The surface this binder covers is an exposed β-strand and its neighboring loops on an HTH arsR-type domain-containing protein. The strand offers backbone hydrogen bonds, flanked by hydrophobic and charged side chains.

Target sequence: MADLERRLAALEAADRPAPGPKEGDLWALEGLKEQLAELKAAAGGVLFTGSVRLPTGELYAWQHGALTQGLLDADWAESAEVFAALGHPVRLRLLREVLGGRRTAAELAELDGMGTTGQIYHHLRQLTGAGWLHTTGRGRHEVPPGRVVPLLVALSTARN

The starting design, a 79-residue minibinder: SYAKLNAEEPEELFDEIAELLRDNGVNFNWVAITYDDDDRVKVVAELSPVSDERAEEIAREIEEIARRFGVEDLEIEFR

Predicted starting complex, target first:
């Protein structure tokens, strides 16, 4: 009986996926609640974090917290243009391709379904104006380093 | 022209930078290990406020860490 129980436990343990980040242990929520208690923030807050490896081999580590009351007191209309810039399938694809290493309108024009070079340039200017891209010179664009994780967080939240 | 970091080296470099910052009581909002147009390794970070002198010391230590990864001419930017 004891030998069978050990064998069953071993099979059940072997069948579990290895824990990756500590998902399901609420470690991020617990850490946030400790900070909120220290801040005496009765209305709470949010926390977003990422450790991202792009297909280019670049790494971005990022953490952002905001208190609920600060968010509710903010001027939400100021965010409208930032969100609107993301609200287009071509611009979302451009951002994905830029994260993948394409940096110029010419490189992006090599893809099917992206439109003319002029149309791509128009979309790049809209993304730049909203702060999702900036130029690094010679017609090259990148997502600002501090915006890479926020972009992926925004996408993740929109997909559900 | 410079060479990109290999395989898991960006994460290893970040881990050492994060340890350095923690050991010096310096928090950060974000850290990026990225490349310029010539594939030069570039560290860009938004740190909690520190004096210019302290920022220069941190940059020198990050450069020493990067040299262990074969990066002899690291570009560093604090924002």
């Amino acid at each position: 009986m004891a030998d069978l129980e050990r064998r069953l436990a071993a099979l059940e343990a072997a069948d579990r996926p290895a824990p990756g980040p500590k998902e399901g242990d609420l470690w991020a929520l617990e850490g946030l609640k400790e900070q909120l208690a220290e801040l005496k923030a009765a209305a709470g807050g949010v926390l977003f974090t990422g450790s991202v490896r792009l297909p280019t081999g670049e790494l971005y580590a990022w953490q952002h917290g905001a208190l609920t009351q600060g968010l509710l007191d903010a001027d939400w209309a100021e965010s409208a243009e930032v969100f609107a810039a993301l609200g287009h399938p071509v611009r979302l694809r451009l951002l994905r391709e830029v994260l993948g290493g394409r940096r110029t309108a010419a490189e992006l024009a090599e893809l099917d379904g992206m439109g003319t070079t002029g149309q791509i340039y128009h979309h790049l200017r809209q993304l730049t104006g909203a702060g999702w891209l900036h130029t690094t010179g010679r017609g090259r664009h990148e997502v600002p380093p501090g915006r890479v994780v926020p972009l992926l967080v925004a996408l993740s939240t929109a997909r559900n | 022209s410079y060479a990109k970091l290999n395989a898991e080296e960006p994460e290893e470099l970040f881990d050492e930078i994060a340890e350095l910052l923690r050991d010096n009581g310096v928090n950060f909002n974000w850290v990026a290990i990225t490349y310029d147009d010539d594939d030069r390794v570039k560290v860009v970070a938004e740190l909690s406020p520190v004096s210019d002198e302290r920022a220069e010391e941190i940059a020198r230590e990050i450069e020493e860490i990067a040299r262990r990864f074969g990066v002899e001419d690291l570009e560093i930017e604090f924002r």

The binder pairs its first strand with target L59, A61 and Q63, while its first helix rests on target R53, L59 and A61. All structures and binding outcomes here are computed, not measured. Each mutant alters the incumbent, the best binder so far, and is compared with it. Mutations carry forward only when the mutant ranks better.

## Mutant 1

E8K+F14Y+N29Q+A32G leaves computed binding about level. Q29 keeps the backbone hydrogen bond to target Q63, which needs no particular side chain, and Y14 covers target L59 and A61 as phenylalanine does. G32 gives up most of its contact with target Y60.

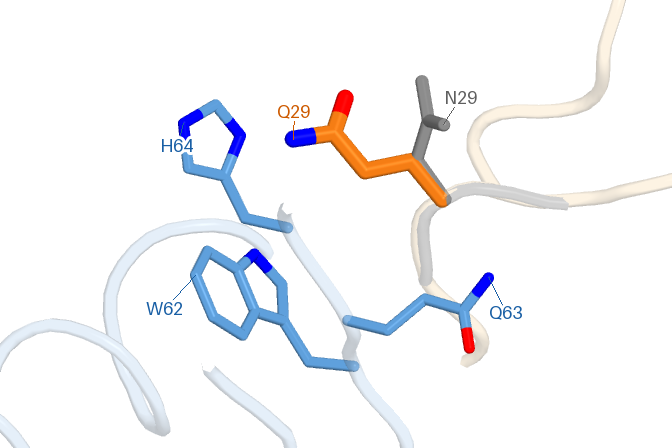
Binder mutation N29Q, old side chain gray and new orange, with target W62, Q63 and H64 in blue. Dashes in these pictures mark polar contacts in a single prediction; the discussion ignores those that don't recur across predictions.

## Mutant 2

F14L+N29R+W30Y+Y35E ranks about the same. Y30 preserves the aromatic packing against target W62, P145 and G146, and R29 adds a hydrogen bond to target H64. E35 largely leaves the likewise negative target E58, so gains and losses may cancel.

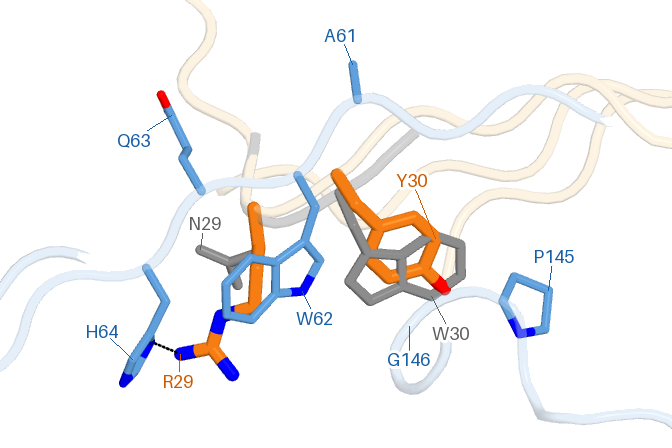
W30Y+N29R with target W62, H64 and P145.

## Mutant 3

W30T+V31R is far less likely to bind, by the model. No reliable pose emerges. Threonine removes the ring lying on target W62, and arginine puts a long, charged side chain where the binder pairs with target A61; either could disturb the strand.

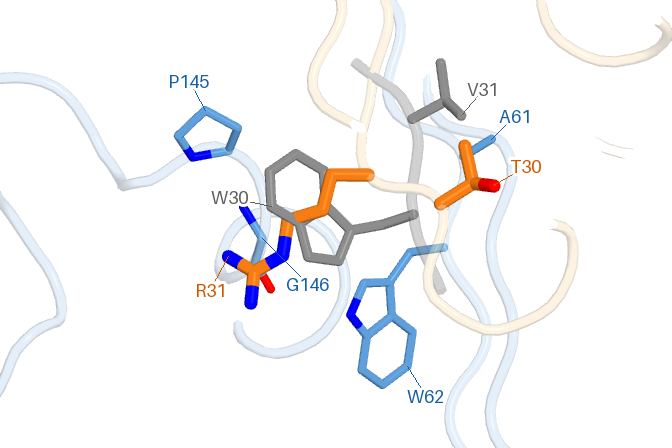
W30T+V31R, laid onto the incumbent's pose, with target A61 and W62.

## Mutant 4

With A7Q+V31I+D37W+R79H, computed binding goes down. Q7 and I31 keep their backbone hydrogen bonds, but in a binder loop W37 replaces a salt bridge to target R140 with packing. Losing that charge pair is a plausible cost.

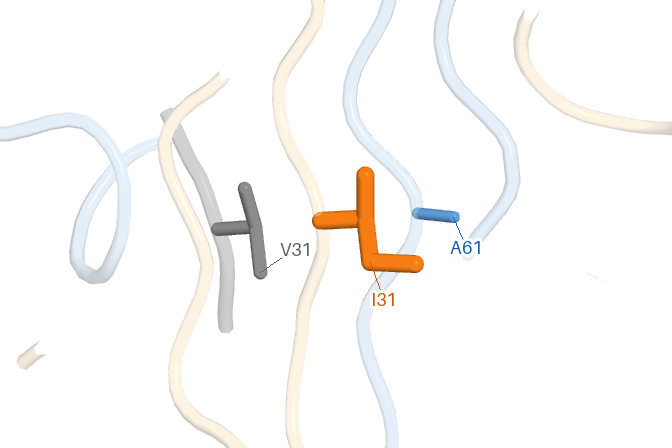
V31I beside target A61.

## Mutant 5

The modelled interaction gets weaker with F14L+A59T. L14 still covers target L59 and A61, though binder T34 loses its hydrogen bond to target E58. Binder position 59 has no lasting target contact, but β-branched threonine may unsettle the second helix there.

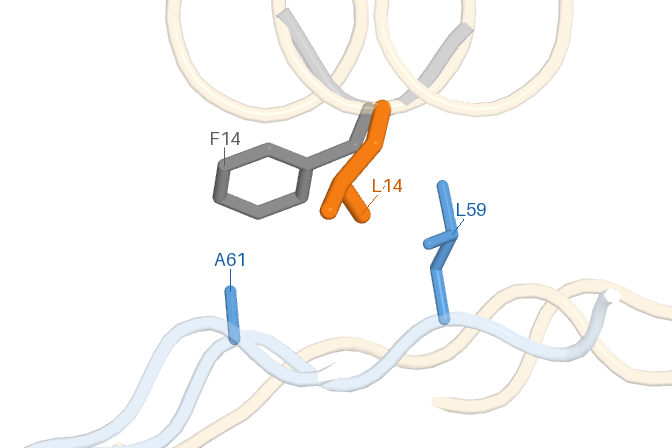
F14L with target L59 and A61.

## Mutant 6

F14L+L20M+N29R+W30G makes little difference to computed binding. Glycine strips away most of the packing at position 30, while binder V44 and E46 meet target P145 and W62, respectively. The second strand seems able to cover for the missing ring.

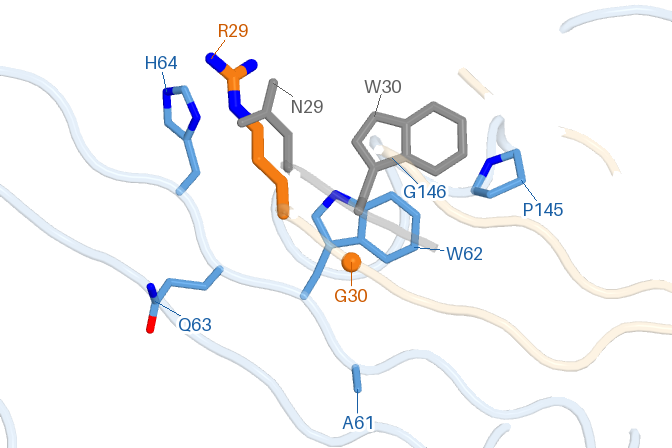
N29R+W30G with target W62, Q63 and P145.

## Mutant 7

P10D+V31Y ranks far worse. Yet D10 gains a salt bridge to target R53, and Y31 adds packing on target A61. Binder E11 does lose target L59, but the contacts do not explain so large a drop.

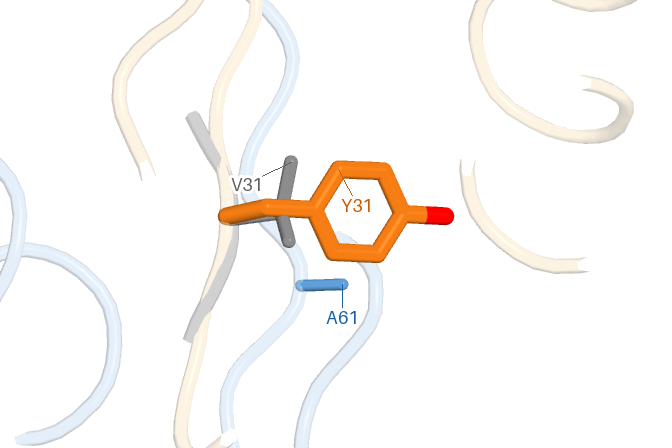
V31Y beside target A61.

## Mutant 8

P10K+F14L+A18L+W30F ranks better and becomes the incumbent. In the first helix, L18 reaches target A61, which alanine did not, while L14 stays on target L59 and K10 leaves target R53. F30 retains tryptophan's partners, and binder N27 and F28 gain hydrogen bonds to target Q63. The two leucines may fit this hydrophobic patch more snugly, though no mutation can be credited alone.

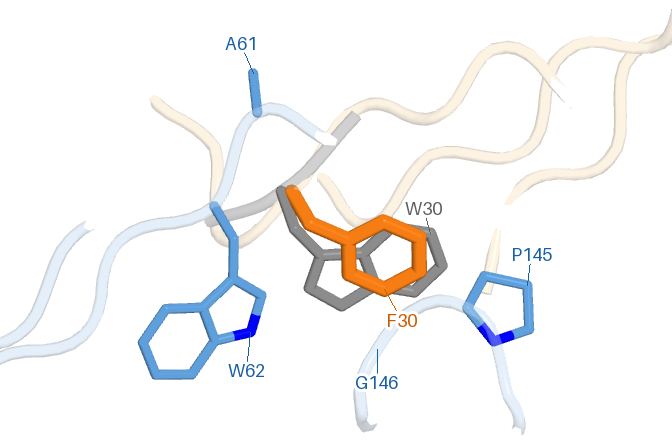
W30F with target W62, P145 and G146.

## Mutant 9

Computed binding holds steady with L20N+E64R. Both positions lie in binder helices and have no persistent target contact before or after, which probably explains the tolerance.

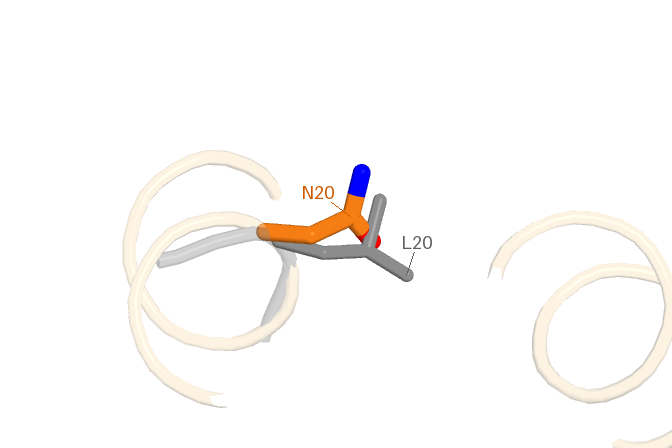
L20N, with no target residue close enough to draw.

## Mutant 10

L14Q+S48P makes the modelled interaction much weaker, leaving no dependable pose. Polar glutamine likely suits target L59 poorly compared with leucine. Proline could also distort the binder loop at 48, away from the interface.

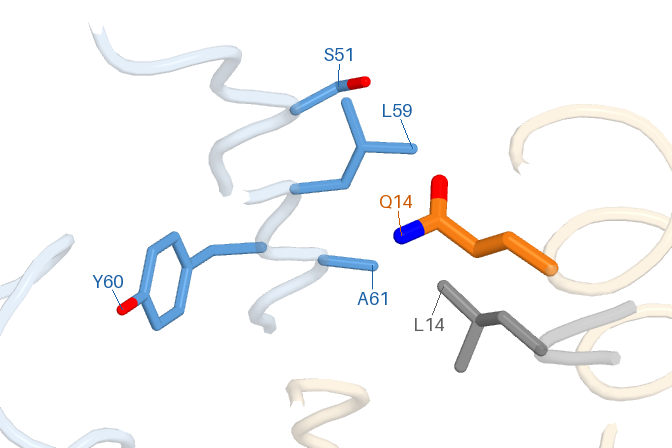
L14Q with target L59, Y60 and A61.

## Mutant 11

For E11N+F28I+F30W+D37K, computed binding falls sharply. Short, neutral N11 loses the salt bridge to target R53, I28 loses target A61 and Q63, and K37 drops a hydrogen bond to target T136 while bringing positive charge near target R138 and R140. W30 keeps the same partners, making it the least likely cause.

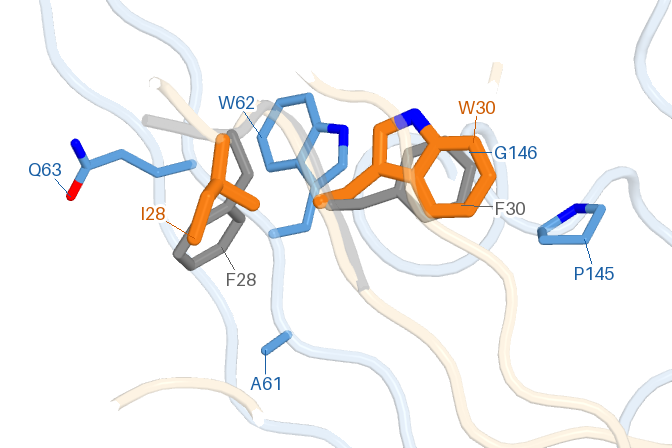
F28I+F30W with target A61, W62 and Q63.

## Mutant 12

F30G+E46V is more likely to bind, by the model, and takes over as incumbent. G30 only grazes target W62, but V46, on the second strand, now packs against it. Mutant 6 paired glycine with E46 in another background without a gain, hinting that nonpolar valine makes better use of the vacated space.

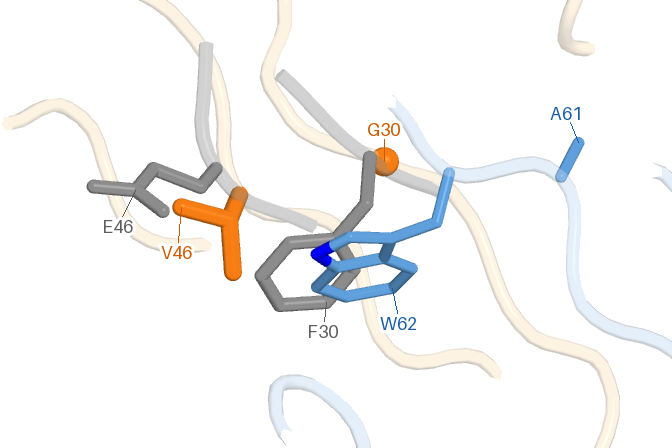
F30G+E46V with target A61 and W62, the old binder laid onto the new pose.

## Mutant 13

F28M+G30V leaves the ranking essentially unchanged. M28 trades a backbone hydrogen bond for packing along target A61, W62 and Q63. V30 contacts target W62 as binder V46 lets go, suggesting that these positions can substitute for each other.

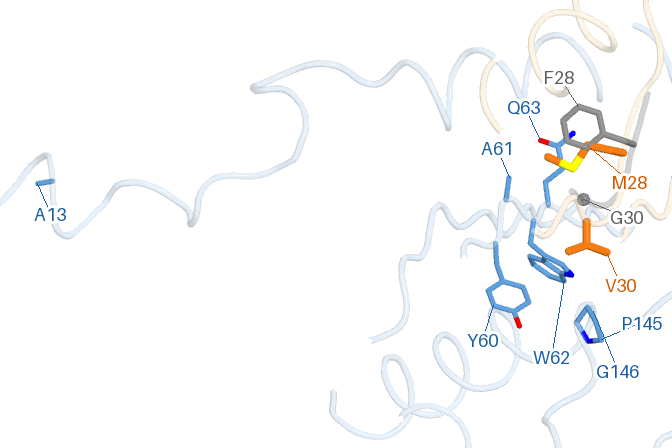
F28M+G30V with target A61, W62 and Q63.

## Mutant 14

E11Y+A32K+D38E+V46F ranks much worse, and the binder cannot be placed with confidence. Tyrosine removes the charge that pairs with target R53. Lysine and phenylalanine may also crowd target Y60 and W62, where small nonpolar side chains sat.

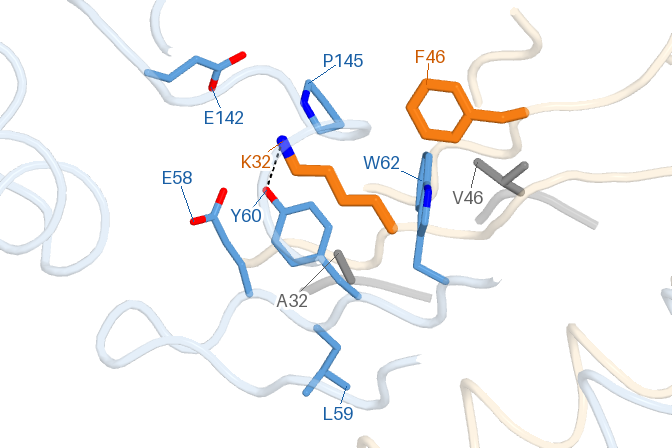
A32K+V46F with target Y60, W62 and P145.

## Mutant 15

The modelled interaction is about as strong with E16Q+F28A+N29Q+Y35R. A28 and Q29 preserve backbone hydrogen bonds to target Q63, so the ring at 28 appears dispensable. R35 forms a salt bridge with target E58, perhaps offset by its closeness to positive target R103 and the loss of binder D39's bridge to target R140.

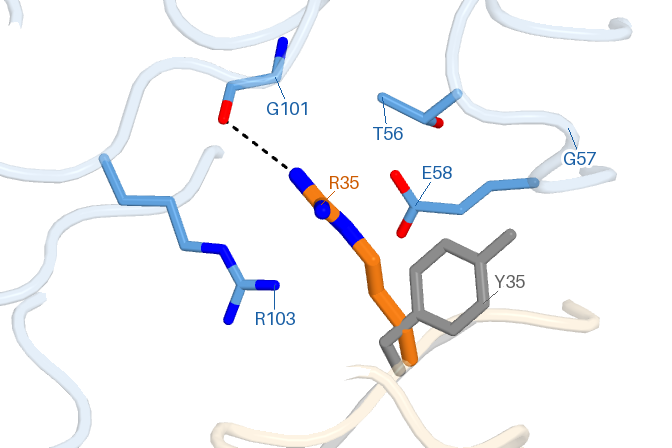
Y35R with target T56, E58 and R103.

## Mutant 16

Computed binding drops steeply with K10I+Y35N+D37N+D38E. Although I10 gains packing on target L59, N35 loses target T56, and N37 loses its hydrogen bonds to target T136, G137 and R138. Salt bridges from binder positions 38 and 39 also vanish. Since E38 is still acidic, this loop may depend on geometry as well as charge.

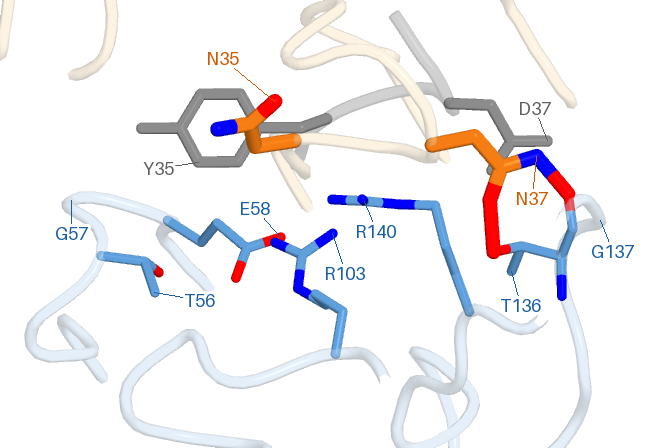
Y35N+D37N with target T56, E58, T136 and R140.

## Mutant 17

By the model, N27L+F28M is much less likely to bind. Position 27 loses a glancing contact with target R7, and 28 its backbone hydrogen bond to target Q63. F28M is tolerated alongside G30V in mutant 13, so suspicion leans toward leucine, which may disfavor a loop shape that asparagine allows.

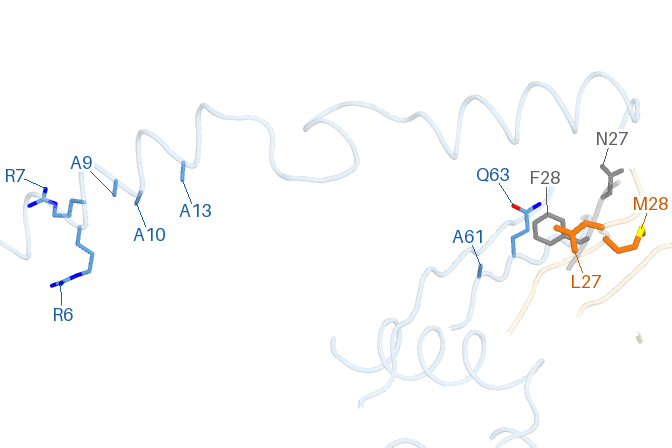
N27L+F28M with target R7, A61 and Q63.

## Mutant 18

R22L+N27Q+F28S+Y35Q greatly weakens the modelled interaction, and the pose shifts. L22 cannot keep arginine's salt bridge to target D15, S28 loses target Q63, and Q35 makes hydrogen bonds but lacks tyrosine's packing on target T56 and E58. Any of these losses could contribute.

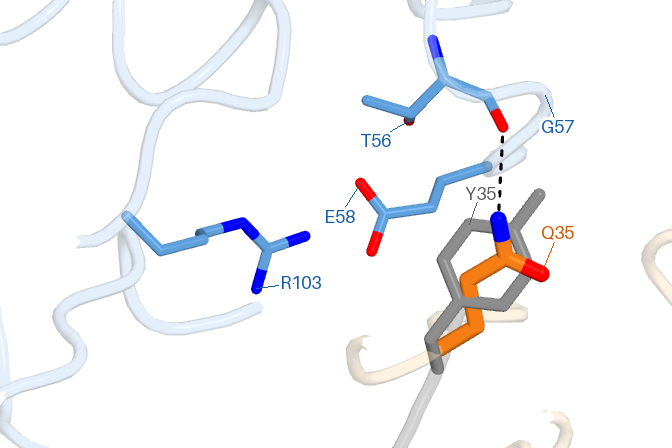
Y35Q with target T56, E58 and R103.

## The final design

Mutant 12 is the best overall. It differs from the start by P10K+F14L+A18L+W30G+E46V, ranks far better, and has a confidently predicted interface.

Final sequence: SYAKLNAEEKEELLDEILELLRDNGVNFNGVAITYDDDDRVKVVAVLSPVSDERAEEIAREIEEIARRFGVEDLEIEFR

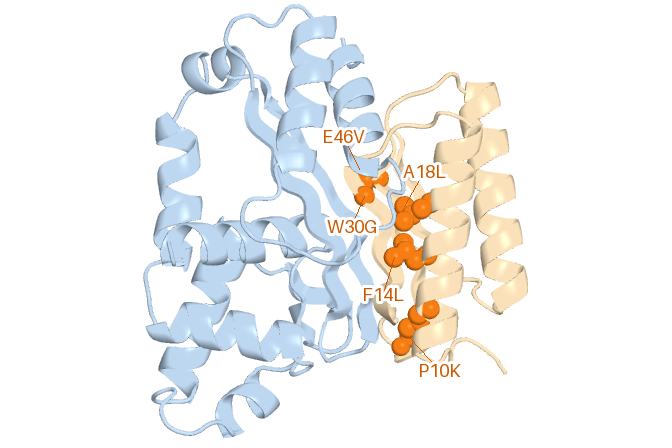
The final complex, target pale blue and binder pale orange, with side chains that differ from the start as orange spheres.

## What this target wants

The predictions favor a binder strand whose positions 29, 31 and 33 pair with the backbone of target Q63, A61 and L59, extended by a backbone hydrogen bond from 28. Around it they favor moderate hydrophobic packing: leucines at 14 and 18 over target L59 and A61, a small residue at 32 against target Y60, and nonpolar cover for target W62 from 30 or 46. At 35, tyrosine or arginine is long enough to lie along target T56 and E58.

At the rim, the favored designs match charges: binder E11 with target R53, binder R22 with target D15, and aspartates at 37 to 39 facing target T136, R138 and R140.

The changes to avoid, each seen only in combination, are bulky residues at 31, lysine at 32, glutamine at 14, replacement of binder N27, and loss of the acids at 11 or 37.